# Variants of a minibinder against a Streptomyces DUF2199 protein

The starting design is a 64-residue minibinder whose two helices, joined by a loop, lie against a DUF2199 domain-containing protein from Streptomyces.

Target sequence: MSIRRVSCPARIVFLDGEMAALDELEGGFTAEQALWCALEEGHTGLHHVIAQCVRGTETAPPWVMWARWPPGNEYGPGRELLRLDSCPAKFLAGAVSEQACSLPEGHVGRHDYEFGPPITEADVMPDWLLRRLDE

Starting design: QSFFKEVLEMAKKRVEEIRKEVAKEVEKKLPPSASEKQRKMIYEIRAKHRTRNFLHELRESLAQ

Predicted complex (target, then binder):
Amino acid sequence: MSIRRVSCPARIVFLDGEMAALDELEGGFTAEQALWCALEEGHTGLHHVIAQCVRGTETAPPWVMWARWPPGNEYGPGRELLRLDSCPAKFLAGAVSEQACSLPEGHVGRHDYEFGPPITEADVMPDWLLRRLDE
Amino acid sequence: QSFFKEVLEMAKKRVEEIRKEVAKEVEKKLPPSASEKQRKMIYEIRAKHRTRNFLHELRESLAQ
Repeated sequence: MSIRRVSCPARIVFLDGEMAALDELEGGFTAEQALWCALEEGHTGLHHVIAQCVRGTETAPPWVMWARWPPGNEYGPGRELLRLDSCPAKFLAGAVSEQACSLPEGHVGRHDYEFGPPITEADVMPDWLLRRLDE
Repeated sequence: QSFFKEVLEMAKKRVEEIRKEVAKEVEKKLPPSASEKQRKMIYEIRAKHRTRNFLHELRESLAQ
């Protein structure tokens, strides 16, 4: 049983060229140079985070640009910026309180509605304290 | 501990501010024709993204 209900702490710091590409997307939201992986803490495989959201048009729906990178590659190179299909999973599907998974289709680990909010004291405690409380 | 309790209350306030900022951002940026489901999808993605980043940054600063 884990006391921590957070996403993976792997960080990506985009290079200036990557930032330029993200900022040049027509209809994009604000891009951040440093982001953290969206997958469940402890996952296997590549790290993933949404790097940019792009608003839709009258004829196209909004979409997201993902960043995907290998473990240990916080500062590059070897990152991919790509569109990925969304995980189809929903909690309480069809209900007013329906929660959709915002991770890529086929992701490893639990769906993101299983390890995010709400915020508790554990979310603001350093890792050494959480490990002591957990074990 | 009262310190972490105080930090938690500040963090909750910041998360609520983030949610409000994201809501305004989504309303400003999405086209008028965007469906309520599309609005909710982008809002949830952006809110999750910003909240996650804030909490990780906060935890990093506290670990020093």

Target residues are labelled as such throughout, and all others belong to the binder. Early in helix 1, F4, V7, L8 and V15 cover a largely hydrophobic stretch from target I119 to L129. The connecting loop passes target R55. Helix 2 runs across target F29, I50, L35 and W36, and forms salt bridges with target E32, D112 and D127.

Every structure and every reported effect comes from a computational prediction rather than a measurement.

## E25M+S33W

The E25M+S33W variant is predicted to be a worse binder than the running best, here the starting design. In helix 1, E25 rests against target F29, a contact that methionine gives up. In the loop, S33 has no lasting partner, whereas tryptophan reaches target V54, R55 and P62. The binder shifts, and F4 and L8 lose part of their packing, so the new loop contact may come at the expense of the fit elsewhere.

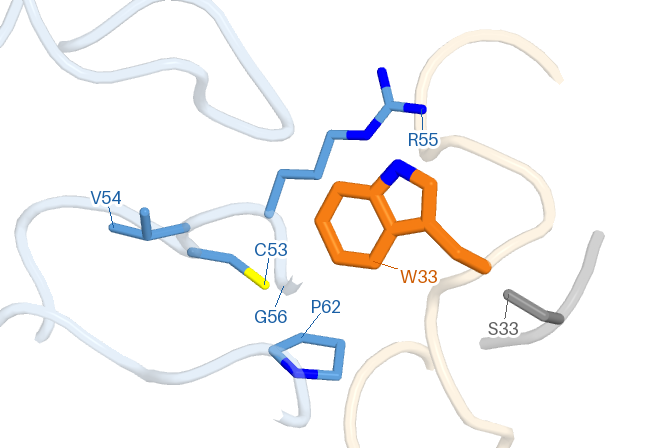
S33W near target V54, R55 and P62, with the old binder laid onto the new pose, the old side chain gray, the new one orange and target residues blue. Each close-up shows one of several predicted models, with close polar atoms joined by dashes; the text goes by what most predictions agree on, which may be fewer bonds.

## E25A+R52W

With E25A+R52W introduced, the predicted affinity for the target falls. Alanine only grazes target F29. In helix 2, R52 lies against target S7 and A38, while tryptophan turns to target W36, P117 and P118. The binder moves again, and V7 separates from target V124. Either edit could be responsible.

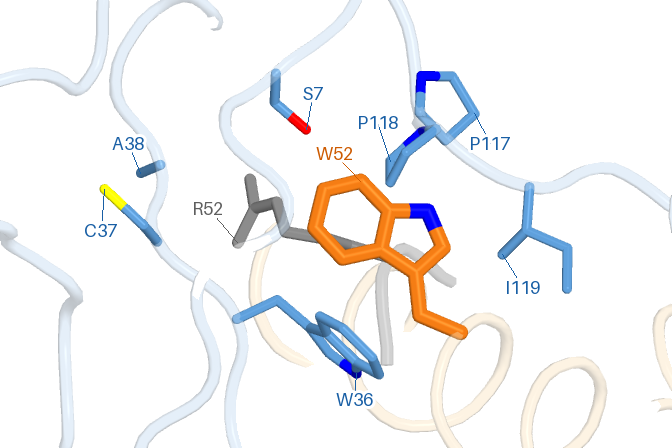
R52W among target S7, W36, A38, P117 and P118.

## E25I+K40I

When introduced into this binder, E25I+K40I is expected to impair binding. Isoleucine at 25 preserves the contact with target F29. In helix 2, K40 donates a hydrogen bond to the backbone of target E98, which a hydrocarbon side chain cannot do. That loss is a plausible cost, although K29 also loses its bond to the backbone of target G28.

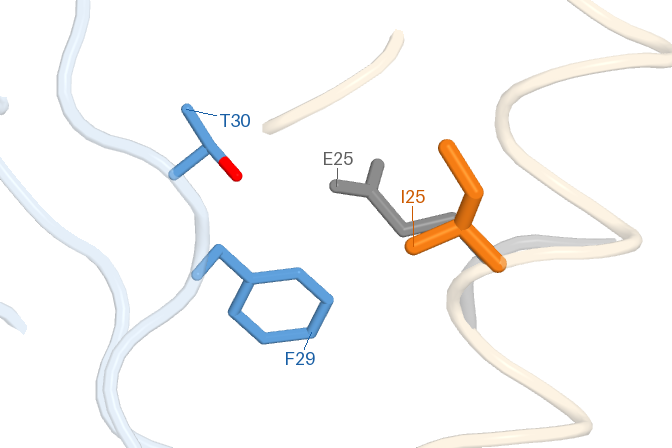
E25I beside target F29 and T30.

## P32N+S33Y

The P32N+S33Y variant looks neither better nor worse than the running best in the prediction. Loop position 32 has no stable contact as either proline or asparagine. Y33 reaches target T57 and E58, which serine does not, while E57 leaves target W36. The added loop contact brings no net benefit, and the edits are not kept.

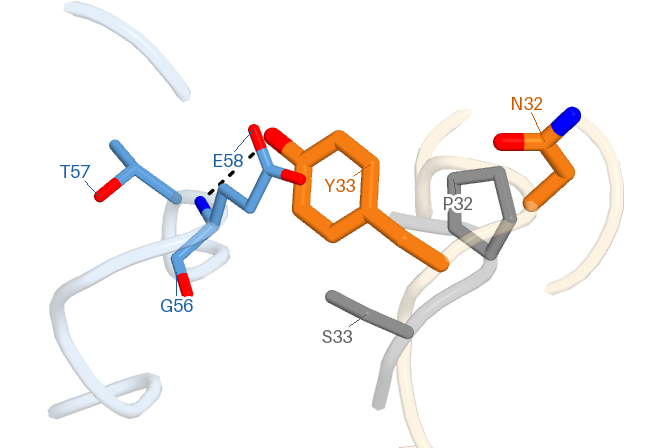
P32N and S33Y near target G56, T57 and E58.

## E44K+R52K

With E44K+R52K in helix 2, the computed affinity drops. E44 only brushes target E98 and A100, whereas K44 bonds to target S102 and pairs with target D112. K52 hydrogen-bonds to target S7 and trades target A38 for W36. These contacts look favorable but may not offset losses at F4, K29 and I42. K48 already engages target S102 and D112, so another lysine there may add little.

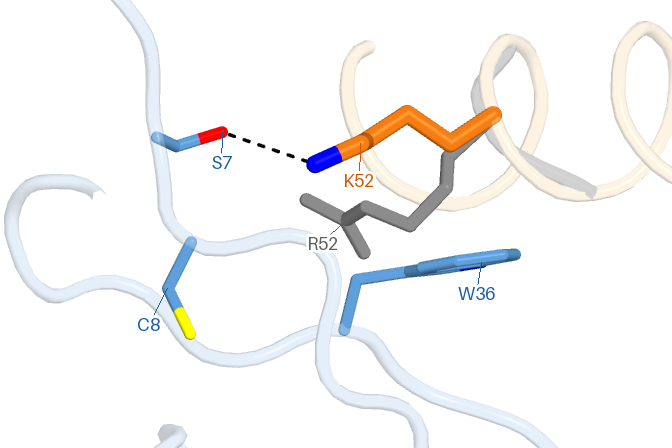
R52K near target S7, C8 and W36, with the old binder laid onto the new pose.

## R52Y+R59H

Introducing R52Y+R59H weakens predicted binding. Both edits remove arginines from helix 2: R52 lies on target S7 and A38, and R59 forms a salt bridge with target D127, though it also sits near the like charge of target R4. The variant cannot be placed reliably on the target, so its contacts offer no explanation.

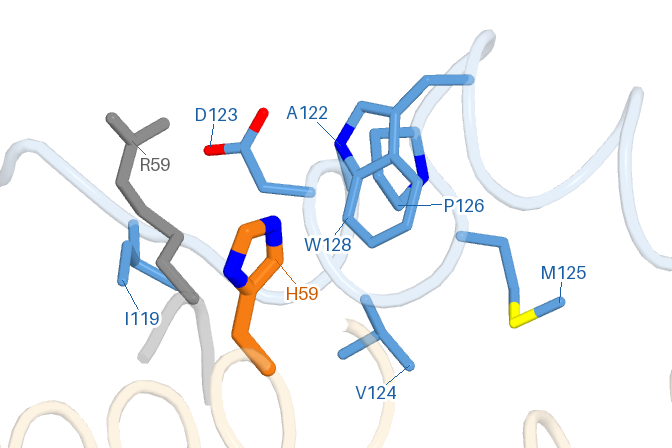
R59H with target D123, V124, M125 and W128.

## V26Y+R52K

The V26Y+R52K variant is modelled as a poorer binder than the running best. Late in helix 1, V26 skims target F29, and the larger tyrosine finds no consistent partner. K52 replaces the arginine's packing on target S7 and A38 with a hydrogen bond to the backbone of target C37. Both variants with this lysine lose ground, which casts suspicion on it without isolating it.

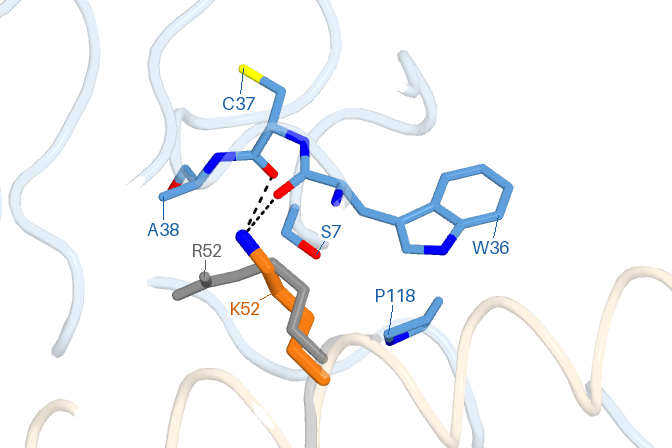
R52K near target S7, W36, C37 and A38.

## F4S+L30I

With F4S+L30I introduced, the modelled affinity falls. The F4 ring covers target V124, M125, P126 and L129, while serine scarcely reaches target V124. Neighboring V7 and L8 lose packing too. In the loop, I30 keeps the leucine's contact with target R55 and adds target F29. The likelier cause is therefore the small polar serine, which leaves a hydrophobic patch uncovered.

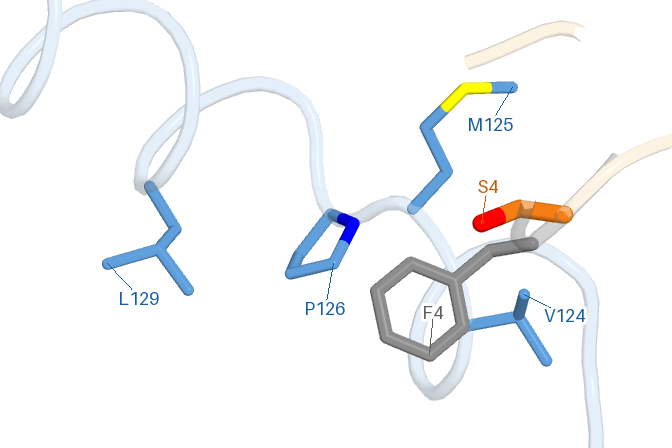
F4S facing target V124, M125, P126 and L129.

## F4I+E57K

In this binder, F4I+E57K has essentially no effect on predicted binding. Isoleucine retains only target M125 from the phenylalanine's patch. In helix 2, K57 lies against target W36 as the glutamate does, suggesting that this contact depends little on charge. A smaller hydrophobic residue may be adequate at position 4, or the edits may offset each other. The starting design remains the running best.

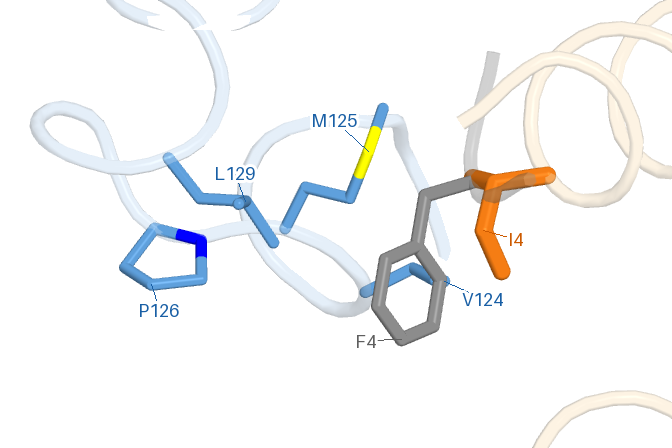
F4I facing target V124, M125, P126 and L129.

## V26M+S33Y

The V26M+S33Y variant is predicted to bind less well than the running best. Methionine loses the valine's faint contact with target F29, Y33 again meets target T57 and E58, and K48 loses its packing against target D112. Since S33Y is tolerated alongside P32N, V26M is the more likely liability, though neither edit is tested alone.

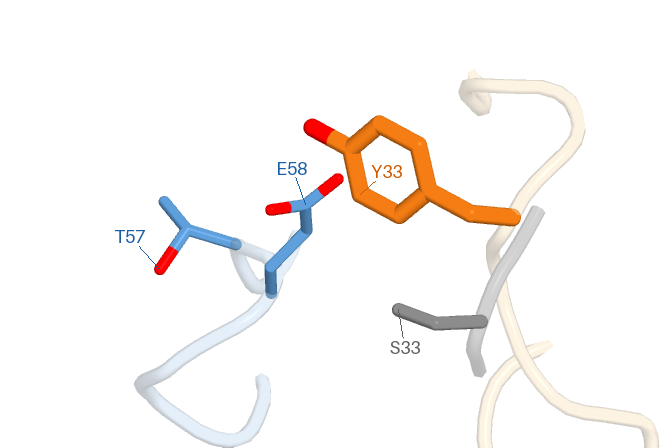
S33Y beside target T57 and E58.

## F4W+P31Q

With F4W+P31Q introduced, the predicted affinity rises. Tryptophan covers the same hydrophobic patch as phenylalanine and extends to target E121. In the loop, P31 hardly meets target G56, whereas glutamine hydrogen-bonds to that residue's backbone. R52 also gains contact with target W36. The broader ring and the new polar bond could both contribute. Both edits are carried forward in the new running best.

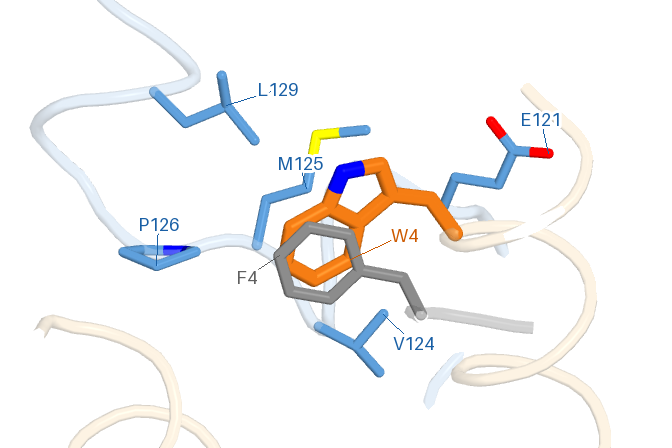
F4W against target E121, V124, M125, P126 and L129.

## R52Y

When introduced into the running best, R52Y leaves predicted binding about the same. Here arginine lies against target S7, W36 and A38 and bonds to the backbone of target W36. Tyrosine keeps target S7 and reaches target G116 and P117, while K48, H49 and H56 lose hydrogen bonds. Ring packing may compensate for the lost polar contacts. The edit is not kept, but it points to R59H as the likelier problem in R52Y+R59H, albeit in a different background.

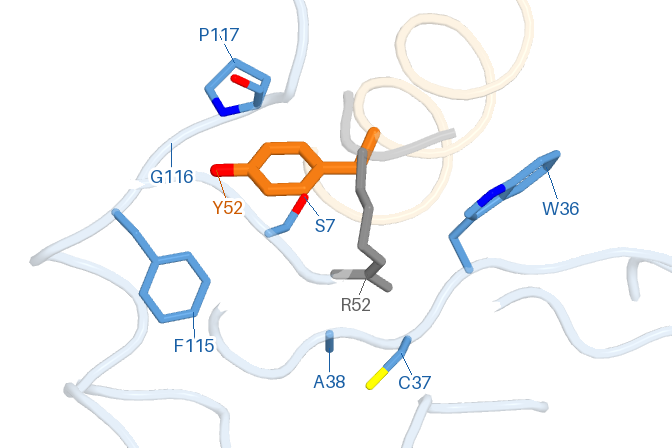
R52Y among target S7, W36, A38, G116 and P117.

## S33M

The S33M variant looks like a worse binder than the running best in the prediction. In this background, loop residue S33 hydrogen-bonds to target E58. Methionine touches the same residue but cannot replace that bond, and K40 and E57 lose their contacts as well. A small hydroxyl group seems to suit this acidic neighbor once the loop carries Q31.

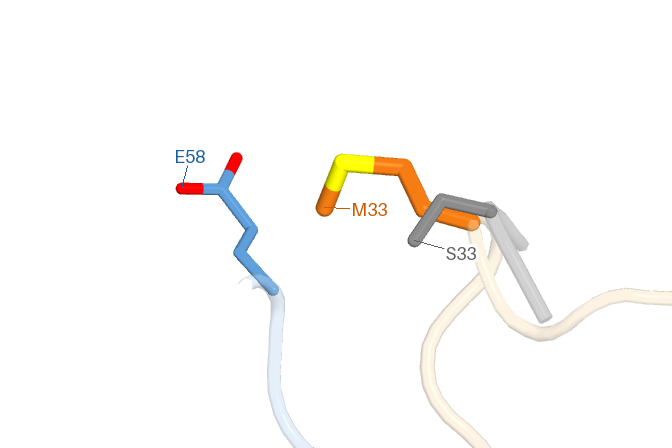
S33M beside target E58.

## Q1G+Q38E

With Q1G+Q38E introduced, the computed affinity increases. The N-terminal residue only grazes target E121 before and after. Early in helix 2, E38 keeps the glutamine's contact with target P62 and adds a hydrogen bond to the backbone of target G56. Nearby packing rearranges, with L30 reaching target F29, and I42 and I45 replacing R46 on target C53. The contacts suggest a role for E38, but its effect is not separated from that of G1. Both edits join the running best.

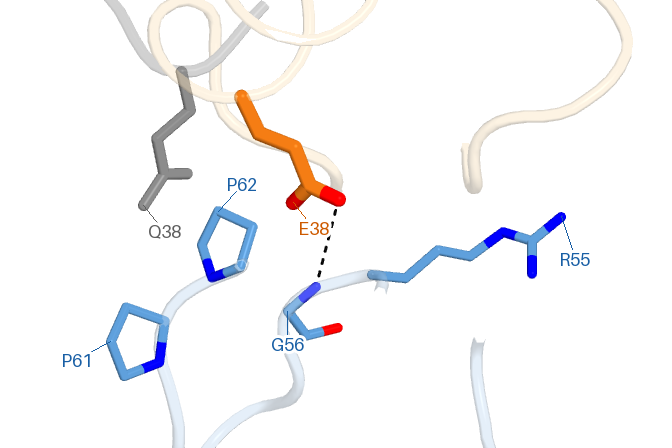
Q38E near target R55, G56, P61 and P62.

## M41S+K48Q

Adding M41S+K48Q to helix 2 is expected to impair binding. M41 rests on target P62, and the shorter serine loses that contact. K48 forms a salt bridge with target D112 and hydrogen bonds with target S102 and the backbone of target A100. Neutral glutamine barely reaches this site. Losing that polar network probably matters, although the lost methionine packing may share the cost.

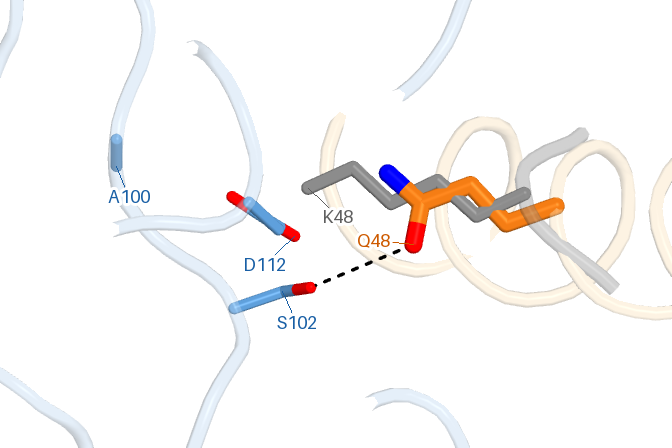
K48Q near target A100, S102 and D112.

## E38M+R59P

The E38M+R59P variant is predicted to be a far worse binder than the running best. Methionine loses the bond to target G56 and only brushes target P62. R59 lies against target V6, V124 and M125 and bonds to the backbone of target D123, and proline keeps none of this. The binder adopts a different pose. Proline lacks the backbone NH that a helix relies on, so it may also distort the end of helix 2.

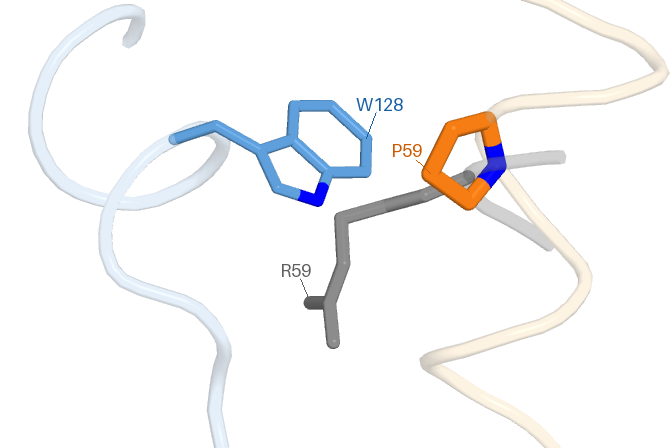
R59P and target W128, with the old binder laid onto the new pose.

## L30A+L55P

With L30A+L55P introduced, the predicted affinity falls sharply. In the running best, loop residue L30 contacts target F29, and L55 in helix 2 contacts target P118. No trustworthy placement emerges for the variant, so any explanation rests on general chemistry. Alanine offers less hydrophobic surface, and a proline within helix 2 is likely to bend or break it.

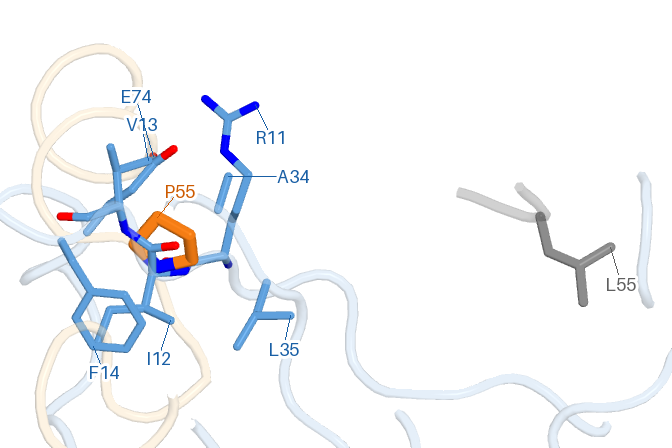
L55P with target R11, F14, A34 and L35, the variant laid onto the earlier design's pose.

## H49L

When introduced into this binder, H49L improves predicted binding. In the middle of helix 2, histidine lies against target I50 and bonds to its backbone. Leucine gives up that bond and settles against target L35, while E25 regains target F29 and R46 regains target F29 and C53. As the only edit, H49L accounts for the gain, probably because a nonpolar side chain fits these hydrophobic strand residues better than a polar ring. It is carried forward.

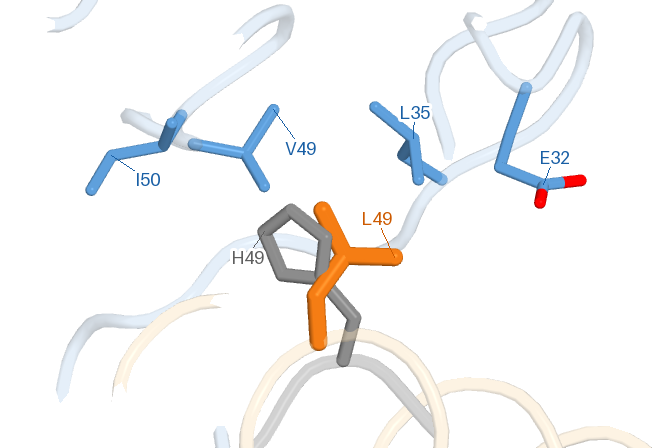
H49L among target E32, L35, V49 and I50.

## Q1G+F4W+P31Q+Q38E+H49L

The best design overall combines these edits and is predicted to bind far better than the starting design, with a confidently modelled interface.

Final design: GSFWKEVLEMAKKRVEEIRKEVAKEVEKKLQPSASEKERKMIYEIRAKLRTRNFLHELRESLAQ

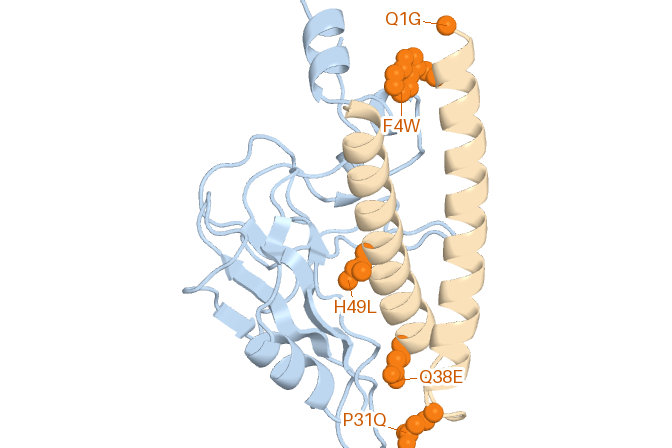
The whole final complex, with the target pale blue, the binder pale orange and the side chains that differ from the start shown as orange spheres.

The predictions favor hydrophobic cover in two regions. The target stretch from I119 to L129 takes a large nonpolar residue at binder position 4, tryptophan in the best design, supported by V7, L8, V15, L55 and L58. The surface formed by target F29, L35, I50 and C53 takes L30, I42, I45, the long side chain of R46, and leucine at 49, the only gain traced to a single edit.

Around these regions, they favor polar side chains with specific partners: E38 for the backbone of target G56, K40 for the backbone of target E98, K48 for target S102 and D112, H56 for target S7, and R59 for target D127. In the loop, the best design has Q31 against target R55 and retains serine at 33. Position 52 accepts arginine or tyrosine, while variants with lysine or tryptophan there fare worse, always alongside another edit.

The predictions argue most strongly against the variants with proline in helix 2. They also disfavor those with serine at 4, neutral replacements for K40 or K48, substitutions at 25 or larger residues at 26, though all of this evidence comes from paired edits. Bulky side chains at 33 touch the target without improving predicted binding, so an added contact alone is a poor reason to keep an edit.